Q: A lone arginine stands amid aspartates and glutamates in the mostly loop-built site on this target, a tetratricopeptide repeat-containing protein from Mucilaginibacter. The binder is a nanobody, numbered sequentially along its chain.

Target: MTNSHPYELFAAASQLVQQQLLFDAMRQFMDITRLYPDHELADDALYNAGLCHFHMNSFKSAILIFRELIQNYPDATIYQDDNTREFGRTAAKAHYSIINCYLGLNEVEEAKAELAMLSNFEDAYVFSAMNETISYKNLGLIAIQTFEQLK

Starting nanobody: QVKLEESGGGLVQAGGSLRLSCAASERISKIYAMAWFRQAPGAEREFVAVIRWGTGKTYYADSVKGRFTISRDNAKVTVYLQMNNLKREDTAVYFCAVQRRYSDDSSEEYYDYWGQGTQVTVSS

The predicted pose of the binder on its target:
């Protein structure tokens, strides 16, 4: 928290996302993690880089980034601000996003195998629009069930 | 610079109650848990209670279980310790602390921010 420069970089990358410049945003988020691997934003930046890949439908690349997050930042906490509607370890979000990547690849059995990993993350959840909590494990289960019902 | 400020300490008779509060001076961007520790004169600082920030799940040291209750207010970045049926053995400086990363361990080495402490004195 002593270096403010990563926060400025993160904000700039977030603006690129808002402008739909996802490849540029992805590169800037990756740069934060590379240049400041011990900063509190390093896991959050890496997650957002993976999410940029996901939204570009680069699912295999997204999985690699989310795997790197899980390996290098297993205990990091999700960044919190006044608008925070999610809590727990960032690795739980990464596992959940890997599930969605596998569903995007039509690899349902791989998604189910990933869901099992979320049992280790009982501390992670989101708030719904009605301010009810939903665990990342339950979000993963719902995503898989929805995918199977629509196929 | 994050500062944690404890309040609510003081002198109380055995069997009495106190409520401690601990507030952060500014937003803390990463909180996994907040906890209370205490240190009696001449002793090592010891764990009292912890609350996981998101889930609200709590854990207590055996010596205070059933008498103390930890709670939080996420919006105010504030943790509380309700201390009932106080005993002379509870006399100590009470510290609040913030854990920023996941850990199963209640040891003080896993806490990143610490308050200055508030004195609780239980008289007979």
């Amino acid at each position: 928290m002593t270096n403010s420069h990563p926060y400025e970089l993160f904000a700039a990358a977030s603006q690129l996302v808002q402008q739909q410049l996802l490849f540029d945003a992805m590169r800037q988020f990756m740069d934060i993690t590379r240049l400041y691997p011990d900063h509190e934003l390093a896991d959050d930046a890496l997650y957002n880089a993976g999410l940029c890949h996901f939204h570009m439908n680069s699912f295999k690349s997204a999985i690699l980034i989310f795997r790197e997050l899980i390996q290098n930042y297993p205990d990091a906490t999700i960044y919190q601000d006044d608008n925070t509607r999610e809590f727990g370890r960032t690795a739980a979000k990464a596992h959940y996003s890997i599930i969605n990547c596998y569903l995007g690849l039509n690899e349902v059995e791989e998604a189910k195998a990933e869901l099992a990993m979320l049992s280790n993350f009982e501390d992670a959840y989101v708030f719904s629009a009605m301010n009810e909590t939903i665990s990342y494990k339950n979000l993963g289960l719902i995503a898989i069930q929805t995918f199977e019902q629509l196929k | 610079q994050v500062k944690l400020e404890e309040s609510g300490g003081g002198l109380v008779q055995a069997g009495g109650s106190l409520r401690l509060s601990c507030a952060a001076s500014e937003r803390i961007s990463k909180i996994y848990a907040m906890a209370w520790f205490r240190q009696a004169p001449g002793a090592e600082r010891e764990f009292v209670a912890v609350i996981r920030w998101g889930t609200g799940k709590t854990y207590y040291a055996d010596s205070v279980k059933g008498r103390f209750t930890i709670s939080r207010d996420n919006a105010k970045v504030t943790v509380y310790l309700q201390m009932n049926n106080l005993k002379r053995e509870d006399t100590a400086v009470y510290f609040c602390a913030v854990q920023r990363r996941y850990s199963d361990d209640s040891s003080e080495e896993y806490y990143d921010y610490w308050g200055q402490g508030t004195q609780v004195t239980v008289s007979s």

What kind of evidence is there?

A: Every structure and outcome here is a computed prediction, untested by experiment. Each variant is compared with the baseline, the best design so far.

Q: What does K30L do in the nanobody's CDR1?

A: It scores far below the baseline. Lys30 forms salt bridges with the target's Asp43 and Asp44, hydrogen-bonds to the backbone of Glu40 and Thr77, and lies against Tyr79. Leucine has no charged tip for this acidic patch, which probably explains why no reliable pose emerges.

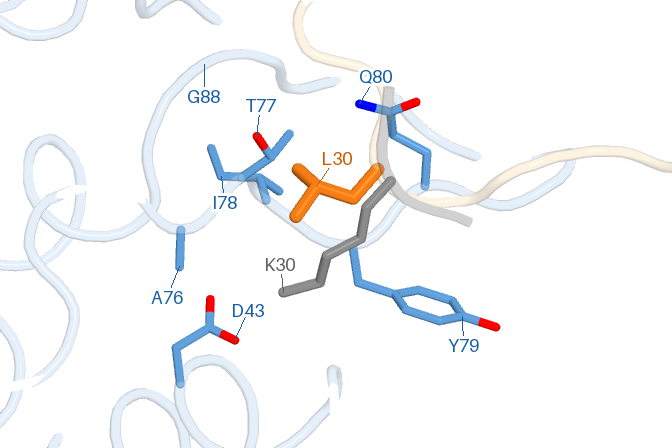
K30L overlaid on the baseline pose, old side chain gray, new one orange, and target residues including Asp43, Thr77 and Tyr79 blue. Only one of the repeated predictions is pictured each time, with dashes for its possible hydrogen bonds; the text goes by what most predictions agree on, which may be fewer bonds.

Q: And K57T, in CDR2?

A: Predicted binding is essentially unchanged. Lys57 only grazes the target's Glu122, so little seems lost when threonine makes no lasting contact. Lysine stays.

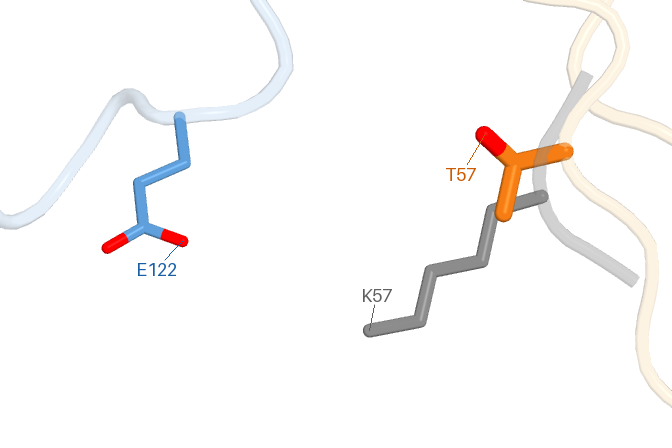
K57T beside the target's Glu122.

Q: What about G54W with T55S, also in CDR2?

A: The pair comes out ahead in the prediction and becomes the baseline. Trp54 keeps glycine's backbone hydrogen bond to the target's Tyr125 and adds packing against Gln80, Phe87 and Tyr125. Ser55 touches Asp123 and Tyr125 more lightly than threonine, and the binder's Arg52 gains a salt bridge with Asp123. An indole plausibly suits this aromatic patch, but neither change is tested alone.

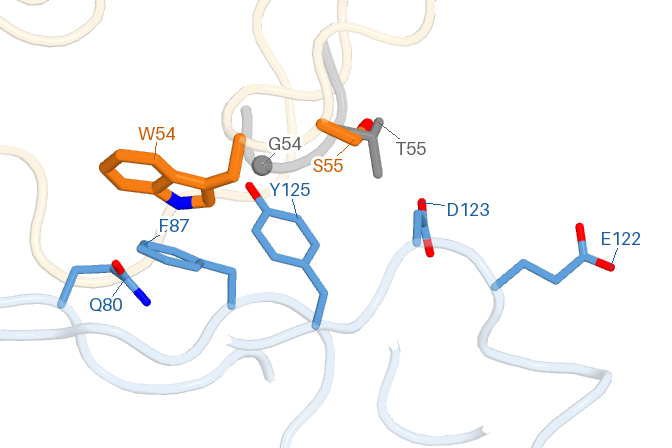
G54W and T55S with the target's Gln80, Phe87, Asp123 and Tyr125.

Q: How does S29L in CDR1 fare with S55F?

A: Predicted binding is sharply reduced. Leu29 keeps serine's contacts with the target's Tyr79 and Gln80 but cannot hydrogen-bond to Glu40. Phe55 rests against Asp123 and Tyr125, while the binder's Arg52 loses its salt bridge. Either change could be responsible.

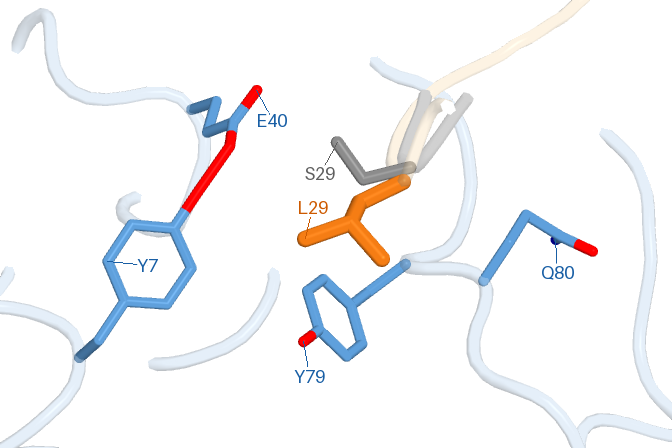
S29L near the target's Glu40, Tyr79 and Gln80.

Q: And S29R with Y102V, in CDR3?

A: This variant falls far behind in the prediction, with no dependable pose. It replaces both Ser29, partner of the target's Glu40, and Tyr102, which packs against the target's Asp75 and Arg89. The effects cannot be separated.

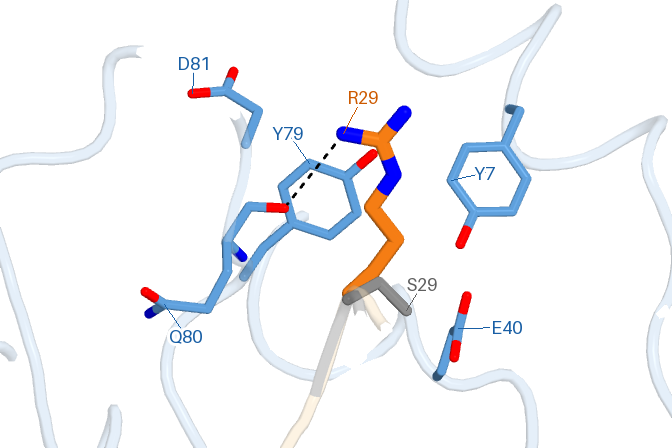
S29R near the target's Glu40, Tyr79 and Asp81.

Q: What happens with Y32G, in CDR1?

A: It scores well below the baseline. Tyr32 lies against the target's Thr77 and Asp123 and hydrogen-bonds to the latter; glycine merely brushes Thr77. The Arg52 salt bridge from the binder also goes. Removing the side chain may leave the loop too flexible.

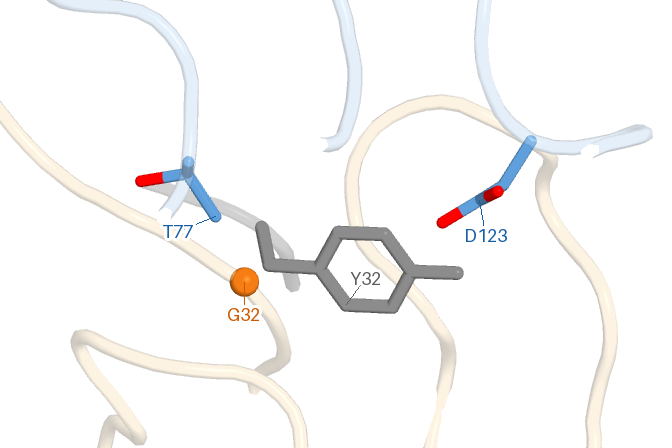
Y32G with the target's Thr77 and Asp123.

Q: What about S29Q?

A: Predicted binding is reduced. Glutamine retains the packing on the target's Tyr79 and the backbone bond with Gln80, yet loses the hydrogen bond to Glu40. The binder's Arg27 and Arg52 shed contacts too. Polarity alone seems insufficient; serine's short reach may matter.

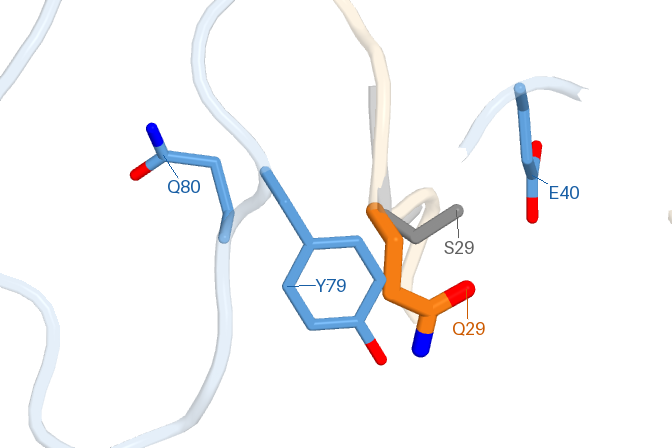
S29Q with the target's Glu40, Tyr79 and Gln80.

Q: And R27S, in CDR1?

A: It comes out far behind in the prediction. Arg27 forms a salt bridge with the target's Asp82, leans on Asp81 and hydrogen-bonds to the Gln80 backbone. Serine holds none of these, and the nanobody shifts, breaking Ser29's bond to Glu40. A long, positive side chain appears to anchor this edge.

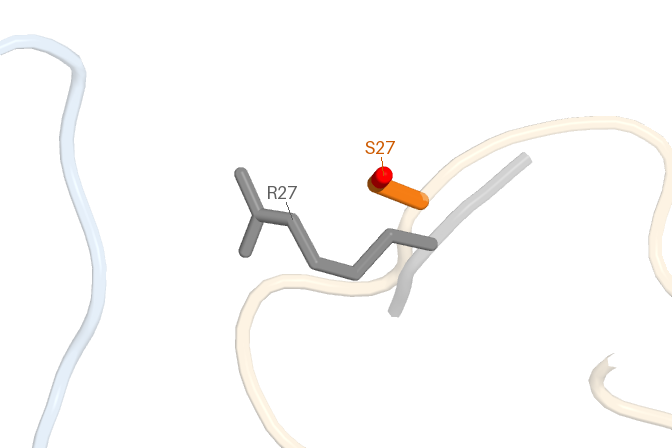
R27S with the baseline binder overlaid on the variant's pose and no target residue close enough to draw.

Q: What if R27S comes with Y32P?

A: The variant scores far below the baseline and has no credible pose. The links to the target's Asp82 and Asp123 both lose their side chains. Since R27S alone is already costly, proline's share is unclear.

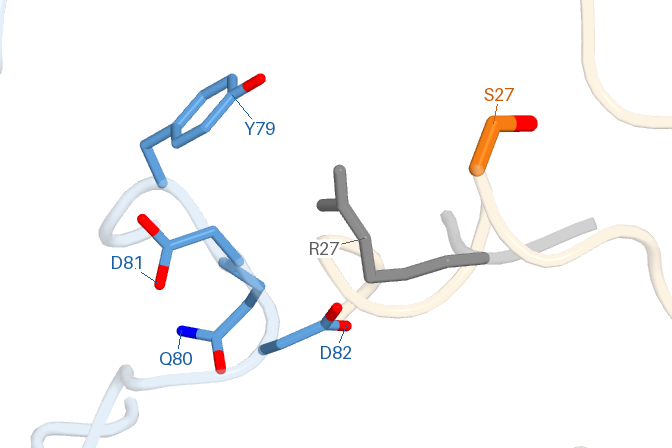
R27S overlaid on the baseline pose, near the target's Gln80, Asp81 and Asp82.

Q: How about S29L with S55A?

A: Predicted binding is reduced. Leu29 again lacks the bond to the target's Glu40, and Ala55 gives up serine's faint contacts. The drop is smaller than with Phe55, suggesting that bulk at binder position 55 adds a cost.

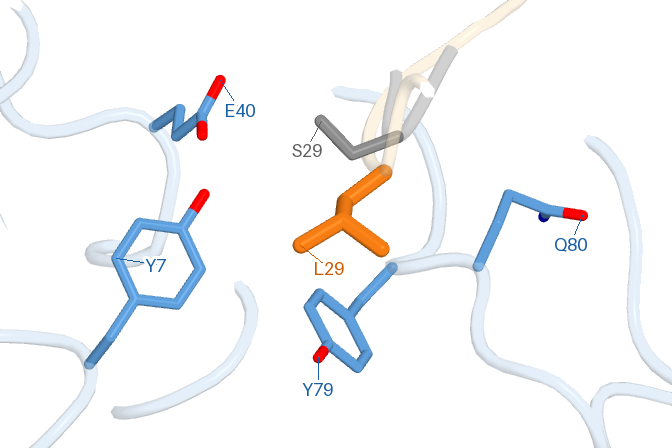
S29L beside the target's Glu40, Tyr79 and Gln80.

Q: And S55T with Y102G?

A: Together they land far behind in the prediction, without a trustworthy pose. Thr55 restores a starting residue near the target's Asp123, while Gly102 removes the ring lying on Asp75 and Arg89. The ring is the likelier cause, though this pair cannot establish that.

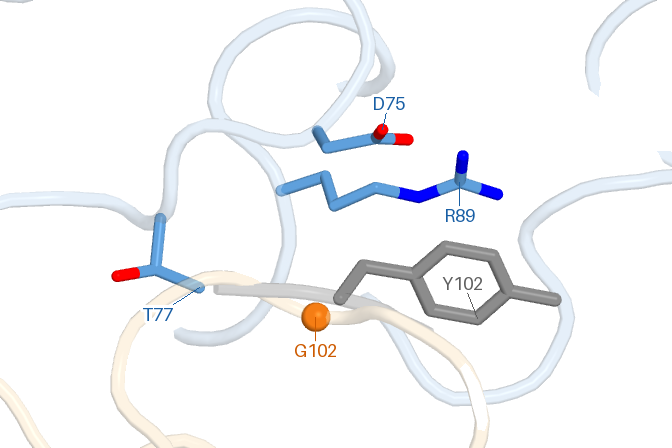
Y102G overlaid on the baseline pose, with the target's Asp75, Thr77 and Arg89.

Q: What does I31W do in CDR1?

A: Predicted binding is greatly reduced, and no convincing pose appears. Ile31 hardly touches the target's Thr77 and Gln80, so lost contacts do not explain this. Tryptophan may be too bulky for the loop.

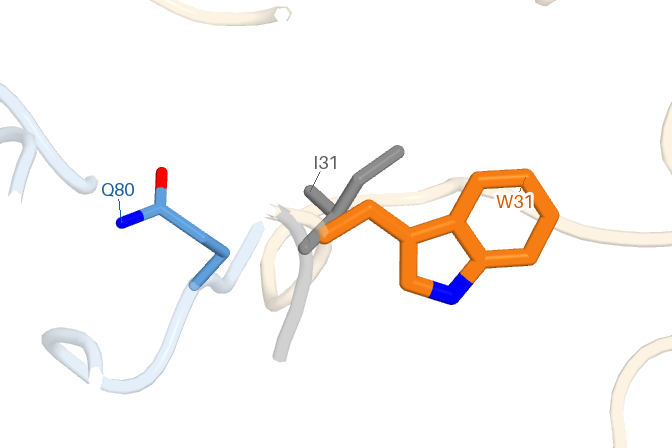
I31W overlaid on the baseline pose, near the target's Gln80.

Q: And R27K?

A: It scores about level with the baseline, so arginine stays. Lysine keeps the salt bridge with the target's Asp82 while dropping the Gln80 and Asp81 contacts. Set beside R27S, this suggests that the charge pair matters most.

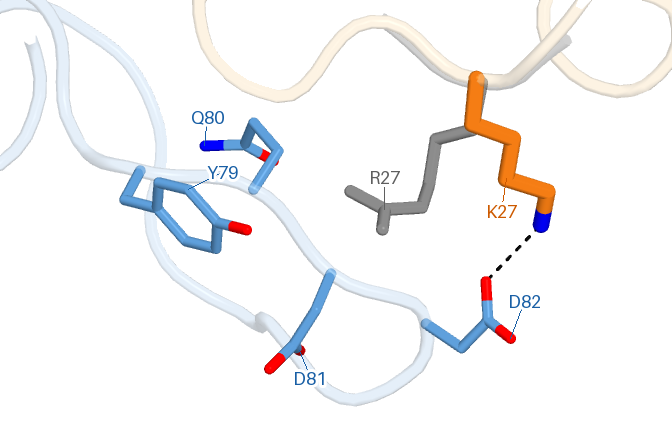
R27K with the target's Gln80, Asp81 and Asp82.

Q: What about Y102K?

A: It scores far below the baseline, with no reliable pose. Tyr102 pairs its backbone with the target's Asp75 and packs against Asp75 and Arg89. Lysine might seem suited to the aspartate, but it lacks the flat ring and may be repelled by the arginine.

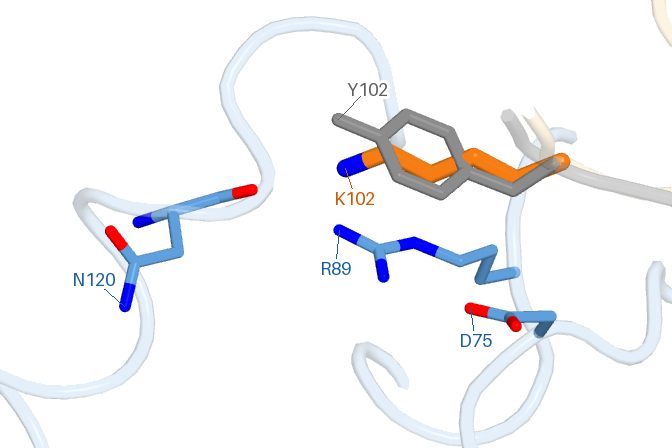
Y102K overlaid on the baseline pose, with the target's Asp75 and Arg89.

Q: How does Y32N fare?

A: Predicted binding is improved, and this becomes the baseline. Asparagine only skims the target's Thr77 and Asp123, giving up tyrosine's packing and hydrogen bond. The binder's Ile31 gains a backbone hydrogen bond to Thr77, while Arg27 loses its bond to Gln80. Perhaps a compact side chain lets the loop settle without glycine's looseness, but the contacts do not fully explain the gain.

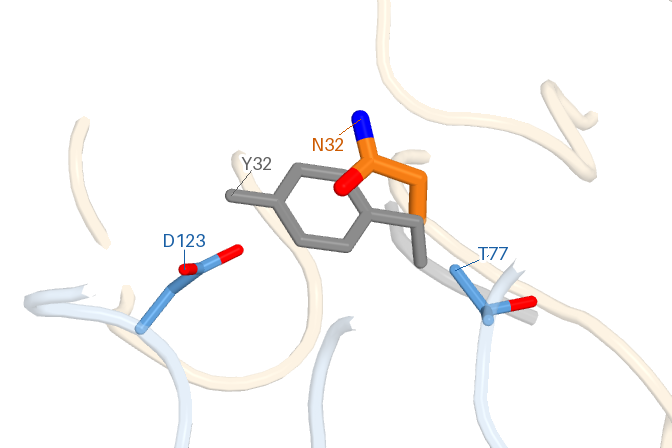
Y32N with the target's Thr77 and Asp123.

Q: And Y102G by itself?

A: It falls well behind in the prediction, with no dependable pose. Glycine could in principle keep the backbone bond to the target's Asp75, so the ring's packing on Asp75 and Arg89 is probably what is missed.

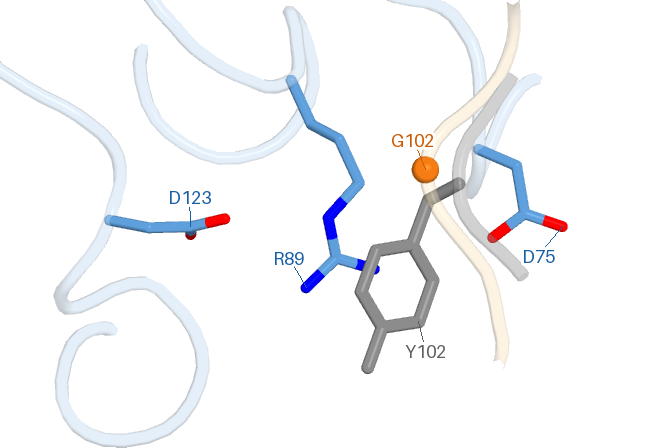
Y102G with the target's Asp75, Arg89 and Asp123.

Q: What about R100Y, in CDR3?

A: Predicted binding is heavily reduced, and no credible pose results. Arg100 forms a salt bridge with the target's Glu40, and its backbone hydrogen-bonds to Thr77. Neutral tyrosine cannot replace that charge pair, the likely reason.

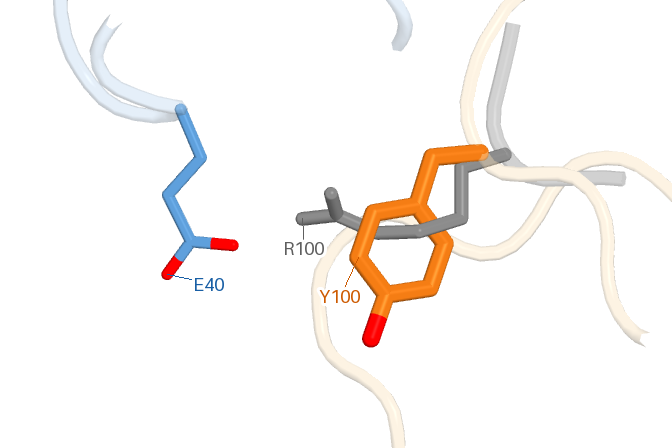
R100Y beside the target's Glu40.

Q: And N32R?

A: The variant scores far below the baseline. Where asparagine lightly touches the target's Thr77 and Asp123, arginine finds no stable partner. The nanobody shifts, and its Ser29 loses Glu40 and Tyr79. Even on an acidic surface, added positive charge apparently needs a place to fit.

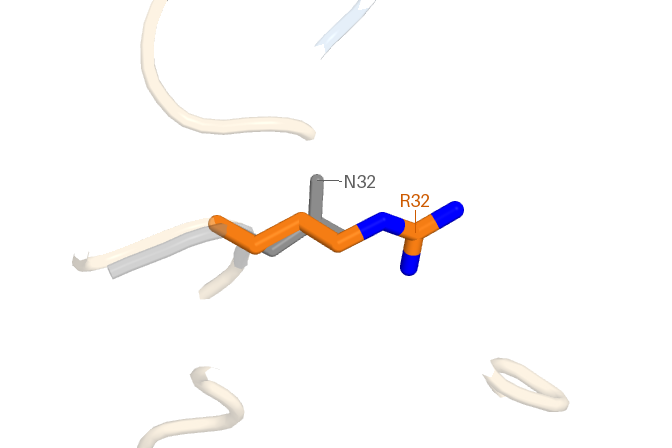
N32R with the baseline binder overlaid on the variant's pose and no target residue near enough to draw.

Q: Which design is best overall?

A: The one carrying Y32N, G54W and T55S. It scores far above the starting nanobody, and its predicted interface is moderately confident.

Final nanobody: QVKLEESGGGLVQAGGSLRLSCAASERISKINAMAWFRQAPGAEREFVAVIRWWSGKTYYADSVKGRFTISRDNAKVTVYLQMNNLKREDTAVYFCAVQRRYSDDSSEEYYDYWGQGTQVTVSS

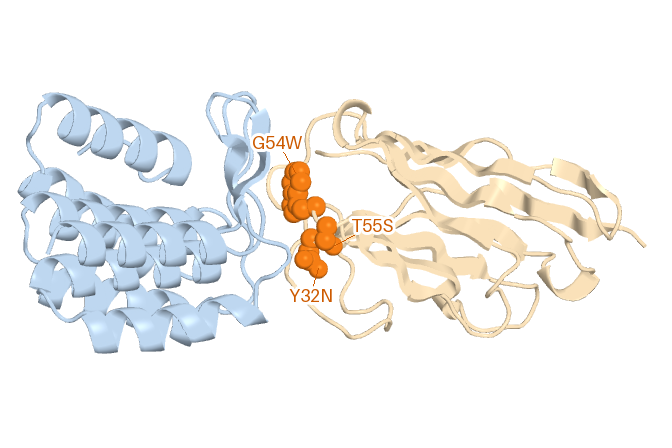
The whole final complex, target pale blue and binder pale orange, with side chains that differ from the start as orange spheres.

Q: What does this target want from a binder?

A: The predictions favor precisely placed positive charges: binder Lys30 against the target's Asp43 and Asp44, Arg100 against Glu40, and arginine or lysine at 27 against Asp82. They favor a small hydrogen-bonding serine at 29 for Glu40, and tyrosine's ring at 102 over Asp75 and Arg89. Trp54 on the target's Phe87 and Tyr125 is favored together with a small Ser55. Binder position 32 does best with compact, polar asparagine. Lys57 reaches the target's Glu122 in the final model, though it seems dispensable earlier.

The predictions argue against neutralizing the binder's charges at 27, 30 or 100, lengthening 29, removing the ring at 102, putting tryptophan at 31, or placing glycine or arginine at 32.